# Minibinder design against NADH dehydrogenase subunit E from Rhodobacterales

Target sequence: MRKTMMMAVFMMGLAAPVAANPPLRDVQQIDDALYTVGLANEIRRKCPDISARFFKAISYLRALEDQARELGYSEAEIKAHLESDTEKKRLRARAADEMKAAGYKQNKQGYCALGRAEIAQKTEIGALLRVSR

Starting binder: QNHLLQEFLNHFPLMLPLVKFWLGFDADDDDEEEKEEEEEEMKIATKYILKILLKEMEEAAQQ

In silico complex, binder last:
């Protein structure tokens, strides 16, 4: 029994898929910046001797907005990401993991030691902070 | 009138969401005291936004 296959010339009906941006959590430039500003805020809230540099933090956030727009994300996509409890908790877990790996307990003394180290080393986190006395 | 602040925020539509993310990073949804502190600090942050905008306008005028 022989099957005769008709050779059909396929006219490629290309339904071009709409290319979606990758999730913002996978965009290292944005995710690291959100982590930086988030951990800086956690440090200053947990350590009474350290305060936030509000002018620096707001300038940092303006730069972050510009970066997200240059990458082509819509305002709605970015806002939904910023308002996601799941993403916030993921970044907080990253902070806990990195503090543990660096030998800082997640208590007042650990946050103070971390904050002082970041300030002394002039990291991006440290640039958002100052020792208040 | 806050026409200047509104015009700034129209050009930077993610600034308030970003400030809210920043100031609320360590806040839990079920902790009322942390949410009240976040709201108070949002008011402070708005004052700094306006100060930055006014400083930038002053610098541009000296060009």
């Amino acid at each position: 029994m022989r099957k005769t296959m008709m050779m059909a010339v396929f006219m490629m009906g290309l339904a071009a898929p709409v290319a979606a941006n990758p999730p913002l959590r996978d965009v290292q430039q944005i995710d690291d910046a959100l982590y930086t500003v988030g951990l800086a805020n956690e440090i200053r809230r947990k350590c009474p001797d350290i305060s936030a540099r509000f002018f620096k933090a707001i300038s940092y956030l303006r730069a972050l907005e510009d970066q997200a727009r240059e990458l082509g994300y819509s305002e709605a996509e970015i806002k939904a990401h910023l308002e996601s409890d799941t993403e916030k908790k993921r970044l907080r877990a990253r902070a806990a993991d990195e503090m543990k790996a660096a030998g800082y307990k997640q208590n007042k003394q650990g946050y103070c030691a971390l904050g002082r180290a970041e300030i002394a080393q002039k990291t991006e986190i440290g640039a958002l902070l100052r020792v208040s006395r | 009138q806050n026409h200047l602040l509104q015009e700034f925020l129209n050009h930077f539509p993610l600034m308030l969401p970003l400030v809210k993310f920043w100031l609320g990073f360590d806040a839990d949804d079920d902790d009322e005291e942390e949410k009240e502190e976040e709201e108070e600090e949002m008011k402070i942050a708005t004052k700094y936004i306006l100060k930055i905008l006014l400083k930038e306008m002053e610098e541009a005028a000296q060009q």

All structures and outcomes were computed rather than measured, with each effect drawn from a comparison of predicted interfaces.

## The two binder helices

The first step built I44L from the starting design, the initial incumbent, and predicted binding was about the same. On binder helix 2, leucine rested against target F54 just as isoleucine had, suggesting that either aliphatic shape could cover the ring. The mutation was not kept.

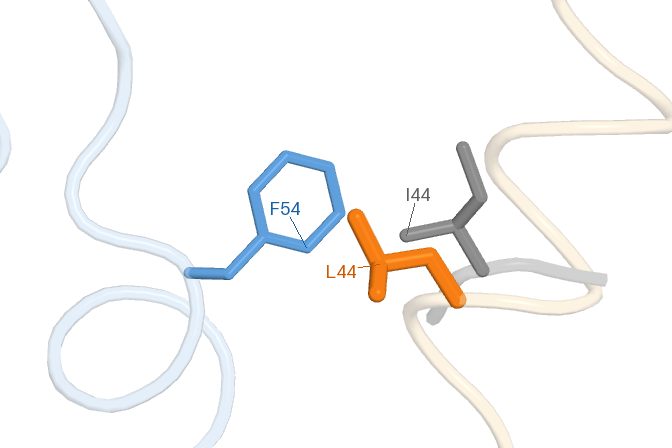
I44L beside target F54, with the old side chain gray, the new one orange and target residues blue. These views use one predicted model apiece and draw its polar contacts as dashes; the text counts only contacts that most of the models share.

With L18F and G24T in place, the target was predicted to be engaged about as well as by the incumbent, which stayed. On helix 1, F18 kept the leucine's contacts with target L61, L64, E65 and L82 and also reached L34 and I78. Binder T24 preserved a backbone hydrogen bond to target K88. The hydrophobic patch apparently had room for a ring.

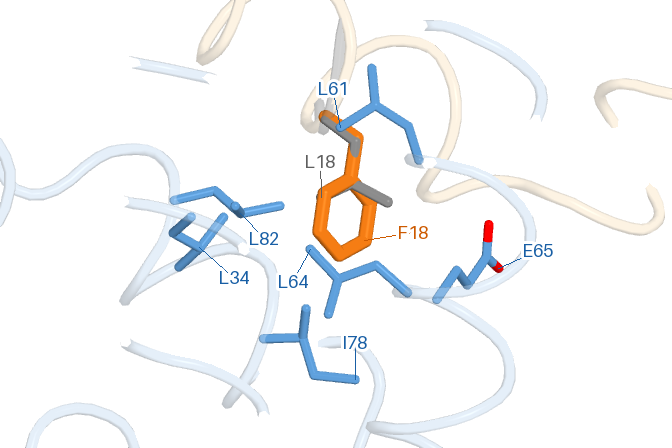
L18F among target L34, L61, L64, E65, I78 and L82.

Carrying F8Y, H11N, E37D and E41G, the binder was expected to bind far worse. Its E37 and E41 had formed salt bridges with the target's R44/R45 pair, which neither the shorter aspartate nor glycine maintained. Binder Y8 only grazed target R62, and N11 lost the histidine's faint contacts. The missing charge pairing may have mattered, but no mutation was isolated.

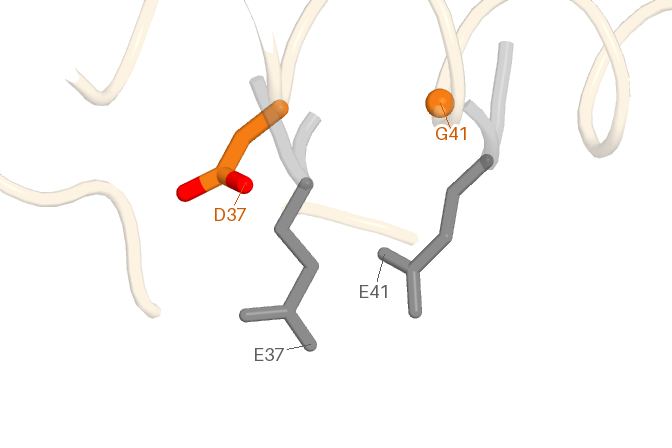
E41G and E37D, with the old binder laid onto the new pose and no target residue near enough to draw.

The M15Y variant, built from the incumbent, was the weaker binder in the prediction. Binder M15 had lain against target L61 and R62, with a backbone hydrogen bond to E65. Tyrosine met target I58 instead, and binder L18 lost target L64 and E65. A rigid ring probably fitted this site less well than a flexible chain.

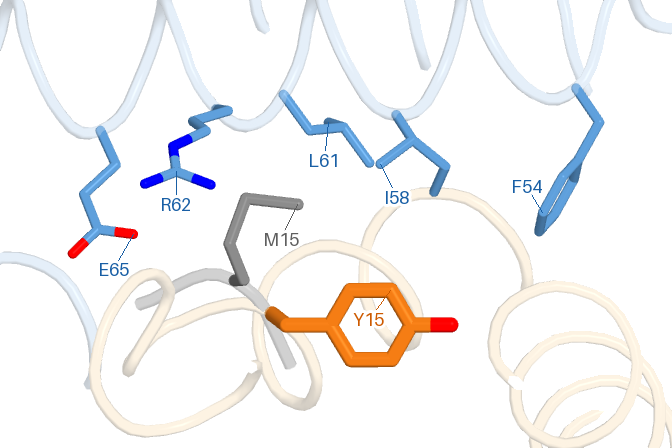
M15Y with target F54, I58, L61, R62 and E65.

With L14W and V19L, modelled engagement was far worse than the incumbent's. Binder L14 had nestled among target E65, E75, I78 and K79, and binder V19 against target L61. The variant could not be placed reliably, so crowding by the larger side chains remained only a possible explanation.

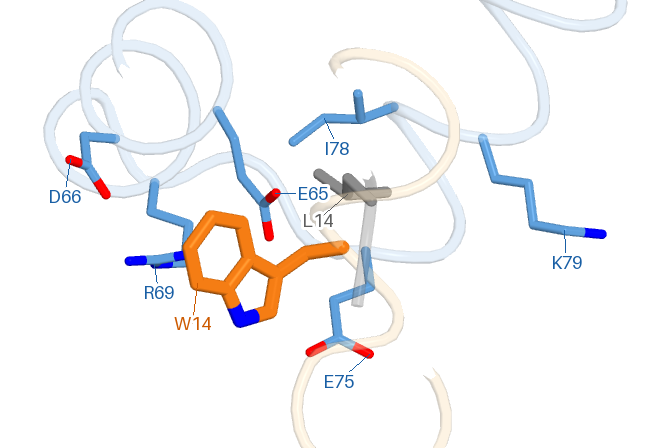
L14W laid onto the earlier design's pose, near target E65, R69, E75, I78 and K79.

A binder with E37H, E41K, Y48Q and K51R was expected to bind worse. Its positions 37 and 41 lost their salt bridges to the target's R44/R45 pair, and Q48 gave up the tyrosine's contacts with target F54, F55 and I58. Binder position 51 made no lasting contact in either form. Helix 2 thus shed both charge pairing and hydrophobic cover, and either loss could have contributed.

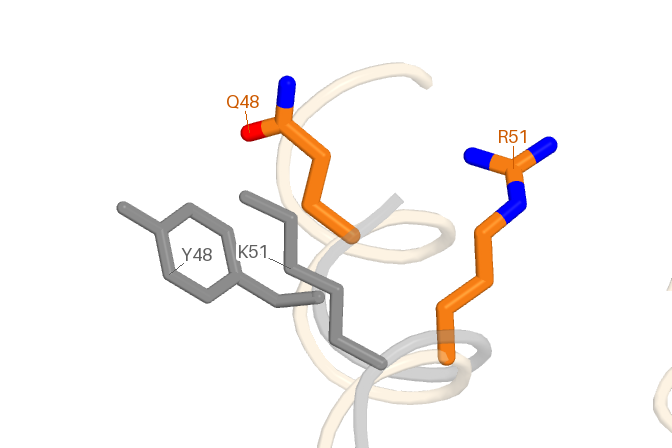
Y48Q and K51R, with the old binder laid onto the new pose and no target residue near enough to draw.

## The end of helix 1 and the loop

The L23I variant came from the still unchanged incumbent and was predicted to be neither appreciably stronger nor weaker. Both residues hydrogen-bonded to target N41 and R45 through the backbone, which a side chain of equal size apparently left undisturbed. Leucine was retained.

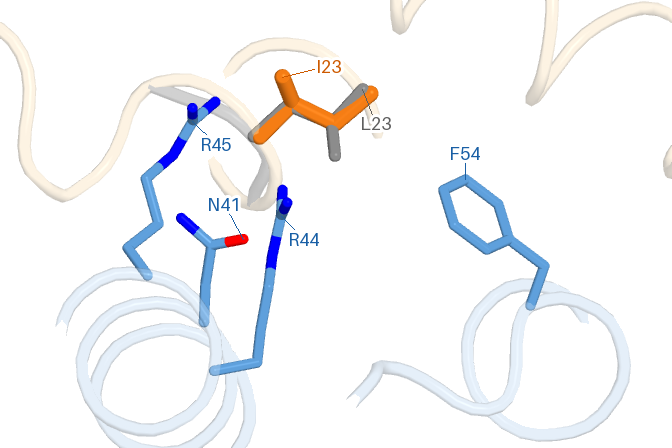
L23I near target N41, R44, R45 and F54.

With L23W in place, predicted engagement fell far below the incumbent's. The leucine's backbone had bonded to target N41 and R45, but the variant had no dependable binding geometry. Since isoleucine was tolerated, tryptophan's bulk was the likely difficulty: even a residue that binds through its backbone needs room for its side chain.

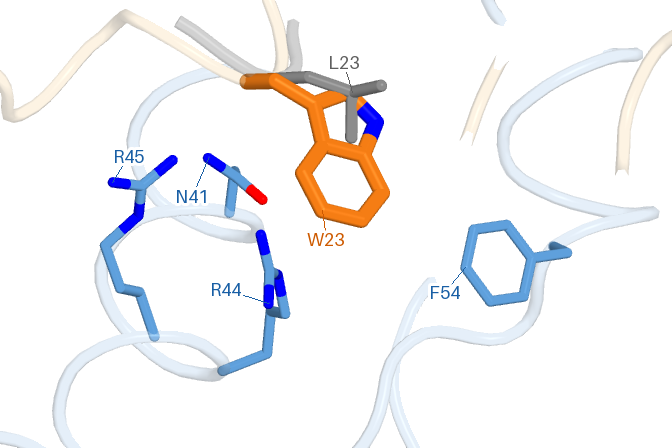
L23W near target N41, R44, R45 and F54.

Given F21H, the binder was expected to hold the target far more weakly. Its F21 had occupied a hydrophobic pocket formed by target L34, V37, L82 and L91, and the variant's placement was uncertain. Histidine's polar ring nitrogens would probably have found few hydrogen-bond partners among those aliphatic side chains.

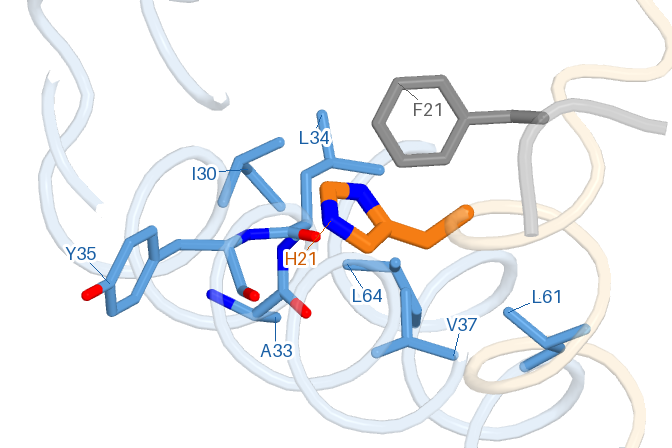
F21H laid onto the earlier design's pose, with target I30, A33, L34, Y35, V37, L61 and L64.

The next variant combined F8Y, P17M, F21I and F25I and was computed to be a much weaker binder. In the incumbent, F8 had met target R62, P17 target K79, and F25 target G38, L91 and R92, while F21 filled its pocket. No trustworthy complex emerged. Removing the rings at 21 and 25 was a plausible cause, though inseparable from the other mutations.

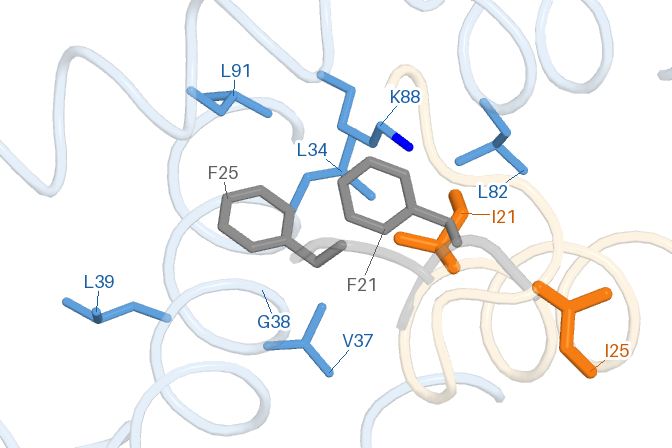
F21I and F25I laid onto the earlier design's pose, with target L34, V37, G38, L82 and L91.

With A27V in the loop, the target was predicted to be engaged better than by the incumbent. Alanine and valine made the same backbone hydrogen bond to target K88, so the contacts did not explain the gain. This variant became the incumbent.

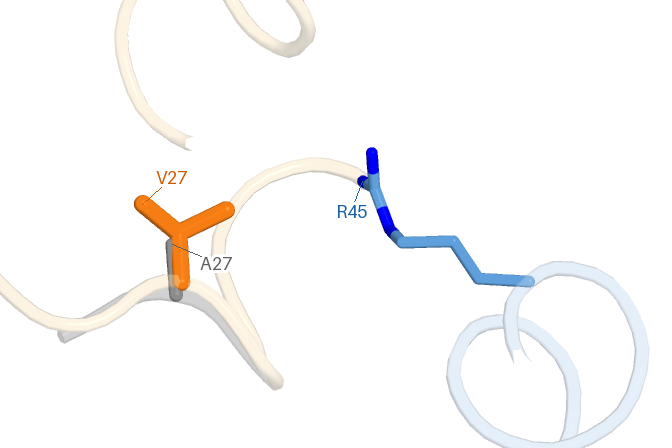
A27V beside target R45.

## The helix 1 face and its neighbors

With P17T added, the binder was expected to bind far worse. Its proline had leaned on target K79, whereas threonine contacted target L82 and E83 and hydrogen-bonded to the latter. The binder shifted, and its F8, F12 and L14 lost interactions with target R62 or E65. The new bond apparently could not offset the rearrangement along helix 1.

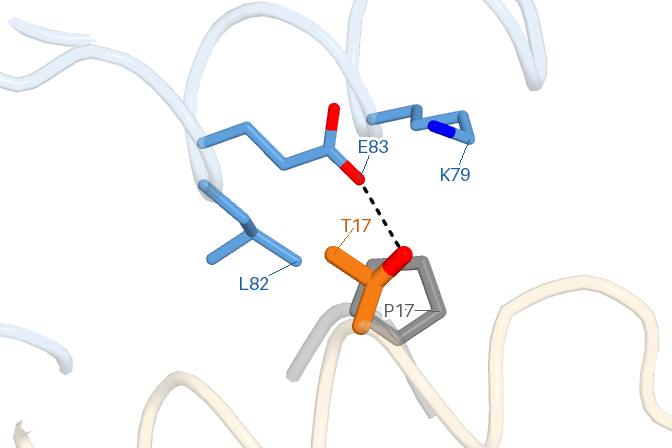
P17T with target K79, L82 and E83.

The variant bearing L14I, V19A, W22V and D26G was the stronger predicted binder. Its I14 kept the leucine's contacts, and A19, like valine, only brushed target L61. Binder V22 held target V37 and N41 but gave up the tryptophan's reach to F54, A57 and L61. Binder G26 traded the aspartate's interactions, including a salt bridge to target R45, for a backbone hydrogen bond to target E42, while binder F25 and V27 gained backbone bonds to target R92. Smaller residues may have let the loop settle more favorably. All four mutations were carried forward, with the credit shared.

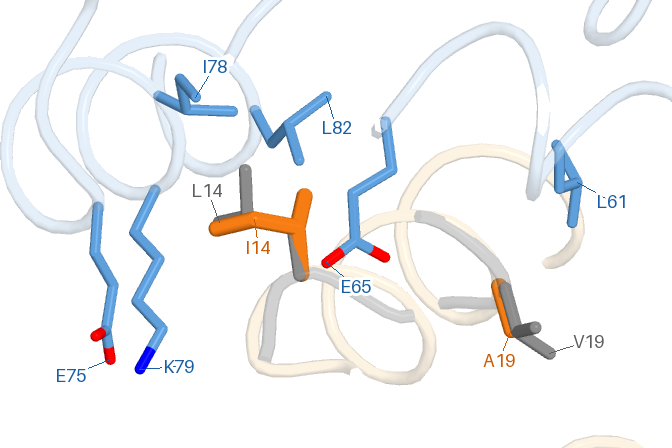
L14I and V19A with target L61, E65, E75, I78, K79 and L82.

With I14L, L18F, V22E and G26D in place, modelled engagement was far worse than the new incumbent's, and no reliable arrangement was found. Binder L14, F18 and D26 had each been tolerated in an earlier background. That cast suspicion, without proof, on E22, which introduced a charge where valine had lain against target V37 and N41.

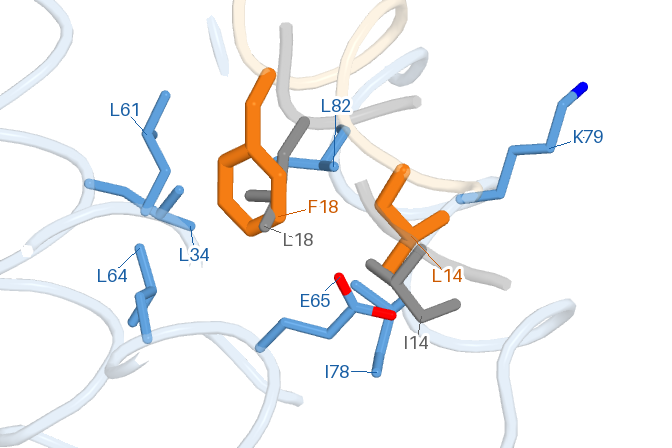
I14L and L18F among target L34, L61, L64, E65, I78, K79 and L82.

Carrying P13T, M15L, G24S and E34K, the binder was expected to bind about the same, and the incumbent stayed. Binder T13 loosened the proline's contact with target R69 and E75, while L15 still covered target L61 and R62. Binder K34 lost the glutamate's salt bridges to target R45 and K46. New hydrogen bonds from binder S24, N10 and H11 to target K88, R69 and R62, respectively, may have compensated.

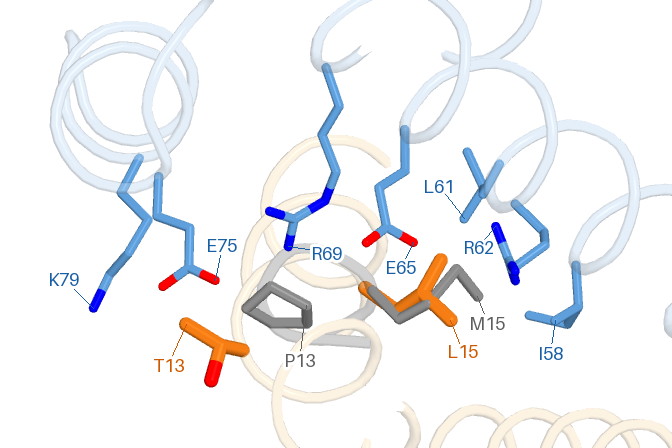
M15L and P13T with target L61, R62, E65, R69, E75 and K79.

Built from the incumbent, the A19Y, F25L, G26H and V27Y variant was by far the weaker binder in the prediction. Binder F25 had fitted against target G38, E42, L91 and R92, with the adjoining loop backbone bonded to target E42 and R92. The variant's position could not be established. Losing that ring, adding bulk at the three small residues, or both may have disrupted the fit.

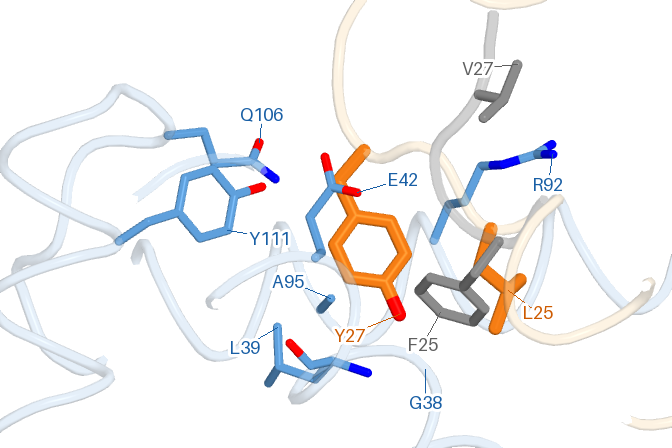
F25L and V27Y with target G38, L39, E42, R92, A95, Q106 and Y111.

## The flanks of the interface

With P13H and E41Q in place, the target was predicted to be engaged better than by the incumbent. Binder H13 only skimmed target E75 and K79, where proline had rested on R69 and E75, and binder Q41 stayed against target R44 without the salt bridge. Elsewhere, binder N10 and H11 gained hydrogen bonds to target R69 and R62, while binder I14 and M15 lost backbone bonds to target E65. The benefit may therefore have been indirect. Both mutations entered the incumbent.

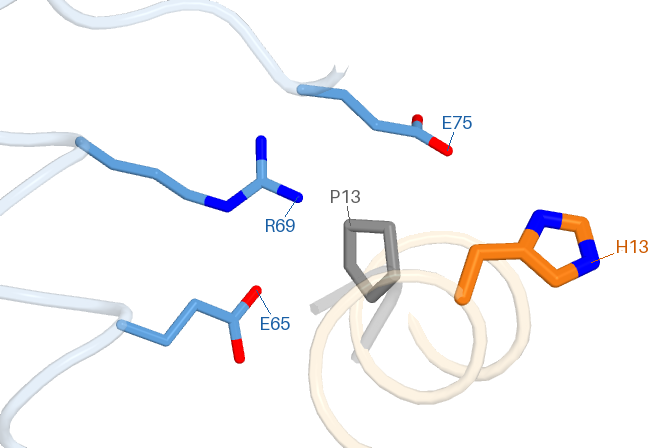
P13H near target E65, R69 and E75.

With M15L, K20R, Q41E and Y48V, the binder was expected to bind worse. Its L15 kept target L61 and R62, position 20 remained out of contact, and E41 regained the salt bridge to target R44. However, binder V48 reached only target F54, losing F55 and I58, and binder H11 lost its hold on target R62. Reduced hydrophobic cover was a plausible contributor, as with Y48Q, though neither mutation was tested alone.

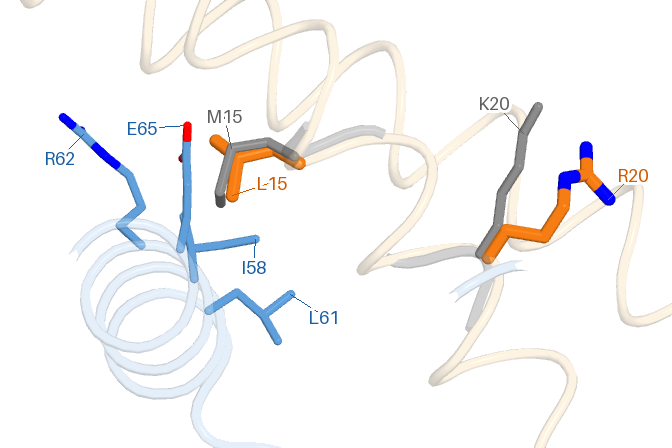
M15L and K20R with target I58, L61, R62 and E65.

## The interface as a whole

The best design carried P13H, L14I, V19A, W22V, D26G, A27V and E41Q. It was predicted to bind far better than the start, with a confidently modelled interface.

Final binder: QNHLLQEFLNHFHIMLPLAKFVLGFGVDDDDEEEKEEEEEQMKIATKYILKILLKEMEEAAQQ

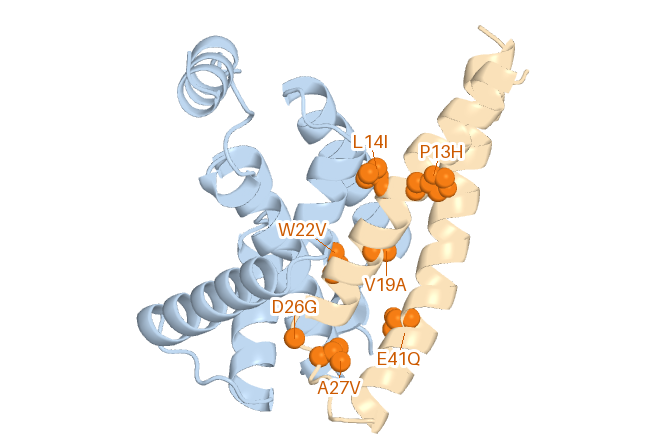
The final complex, with the target pale blue, the binder pale orange and side chains that differ from the start as orange spheres.

On binder helix 1, the predictions favored a hydrophobic face of well-matched sizes: isoleucine or leucine at 14, methionine or possibly leucine at 15, proline at 17, leucine or possibly phenylalanine at 18, and phenylalanine at 21 against target L34 and L82. Around the loop they favored V22, F25, G26 and V27, with backbone hydrogen bonds to target N41, E42, R45 and R92, although only the benefit of V27 was isolated.

On helix 2, the favored design covered the target's F54, F55 and I58 patch with aromatic Y48 and aliphatic I44, I49 and I52. Binder E34, E37 and E56 paired with the target's basic residues, but not every salt bridge was needed, and neutral glutamine served at 41.

The clearest things to avoid, on these predictions, were bulky rings at binder positions 15 and 23, threonine at 17 and a polar ring at 21. Combined mutations also argued, less firmly, against tryptophan at 14, a charge at 22, larger residues at 19, removing the aromatic rings at 25 or 48, and giving up the contacts of 37 and 41 together.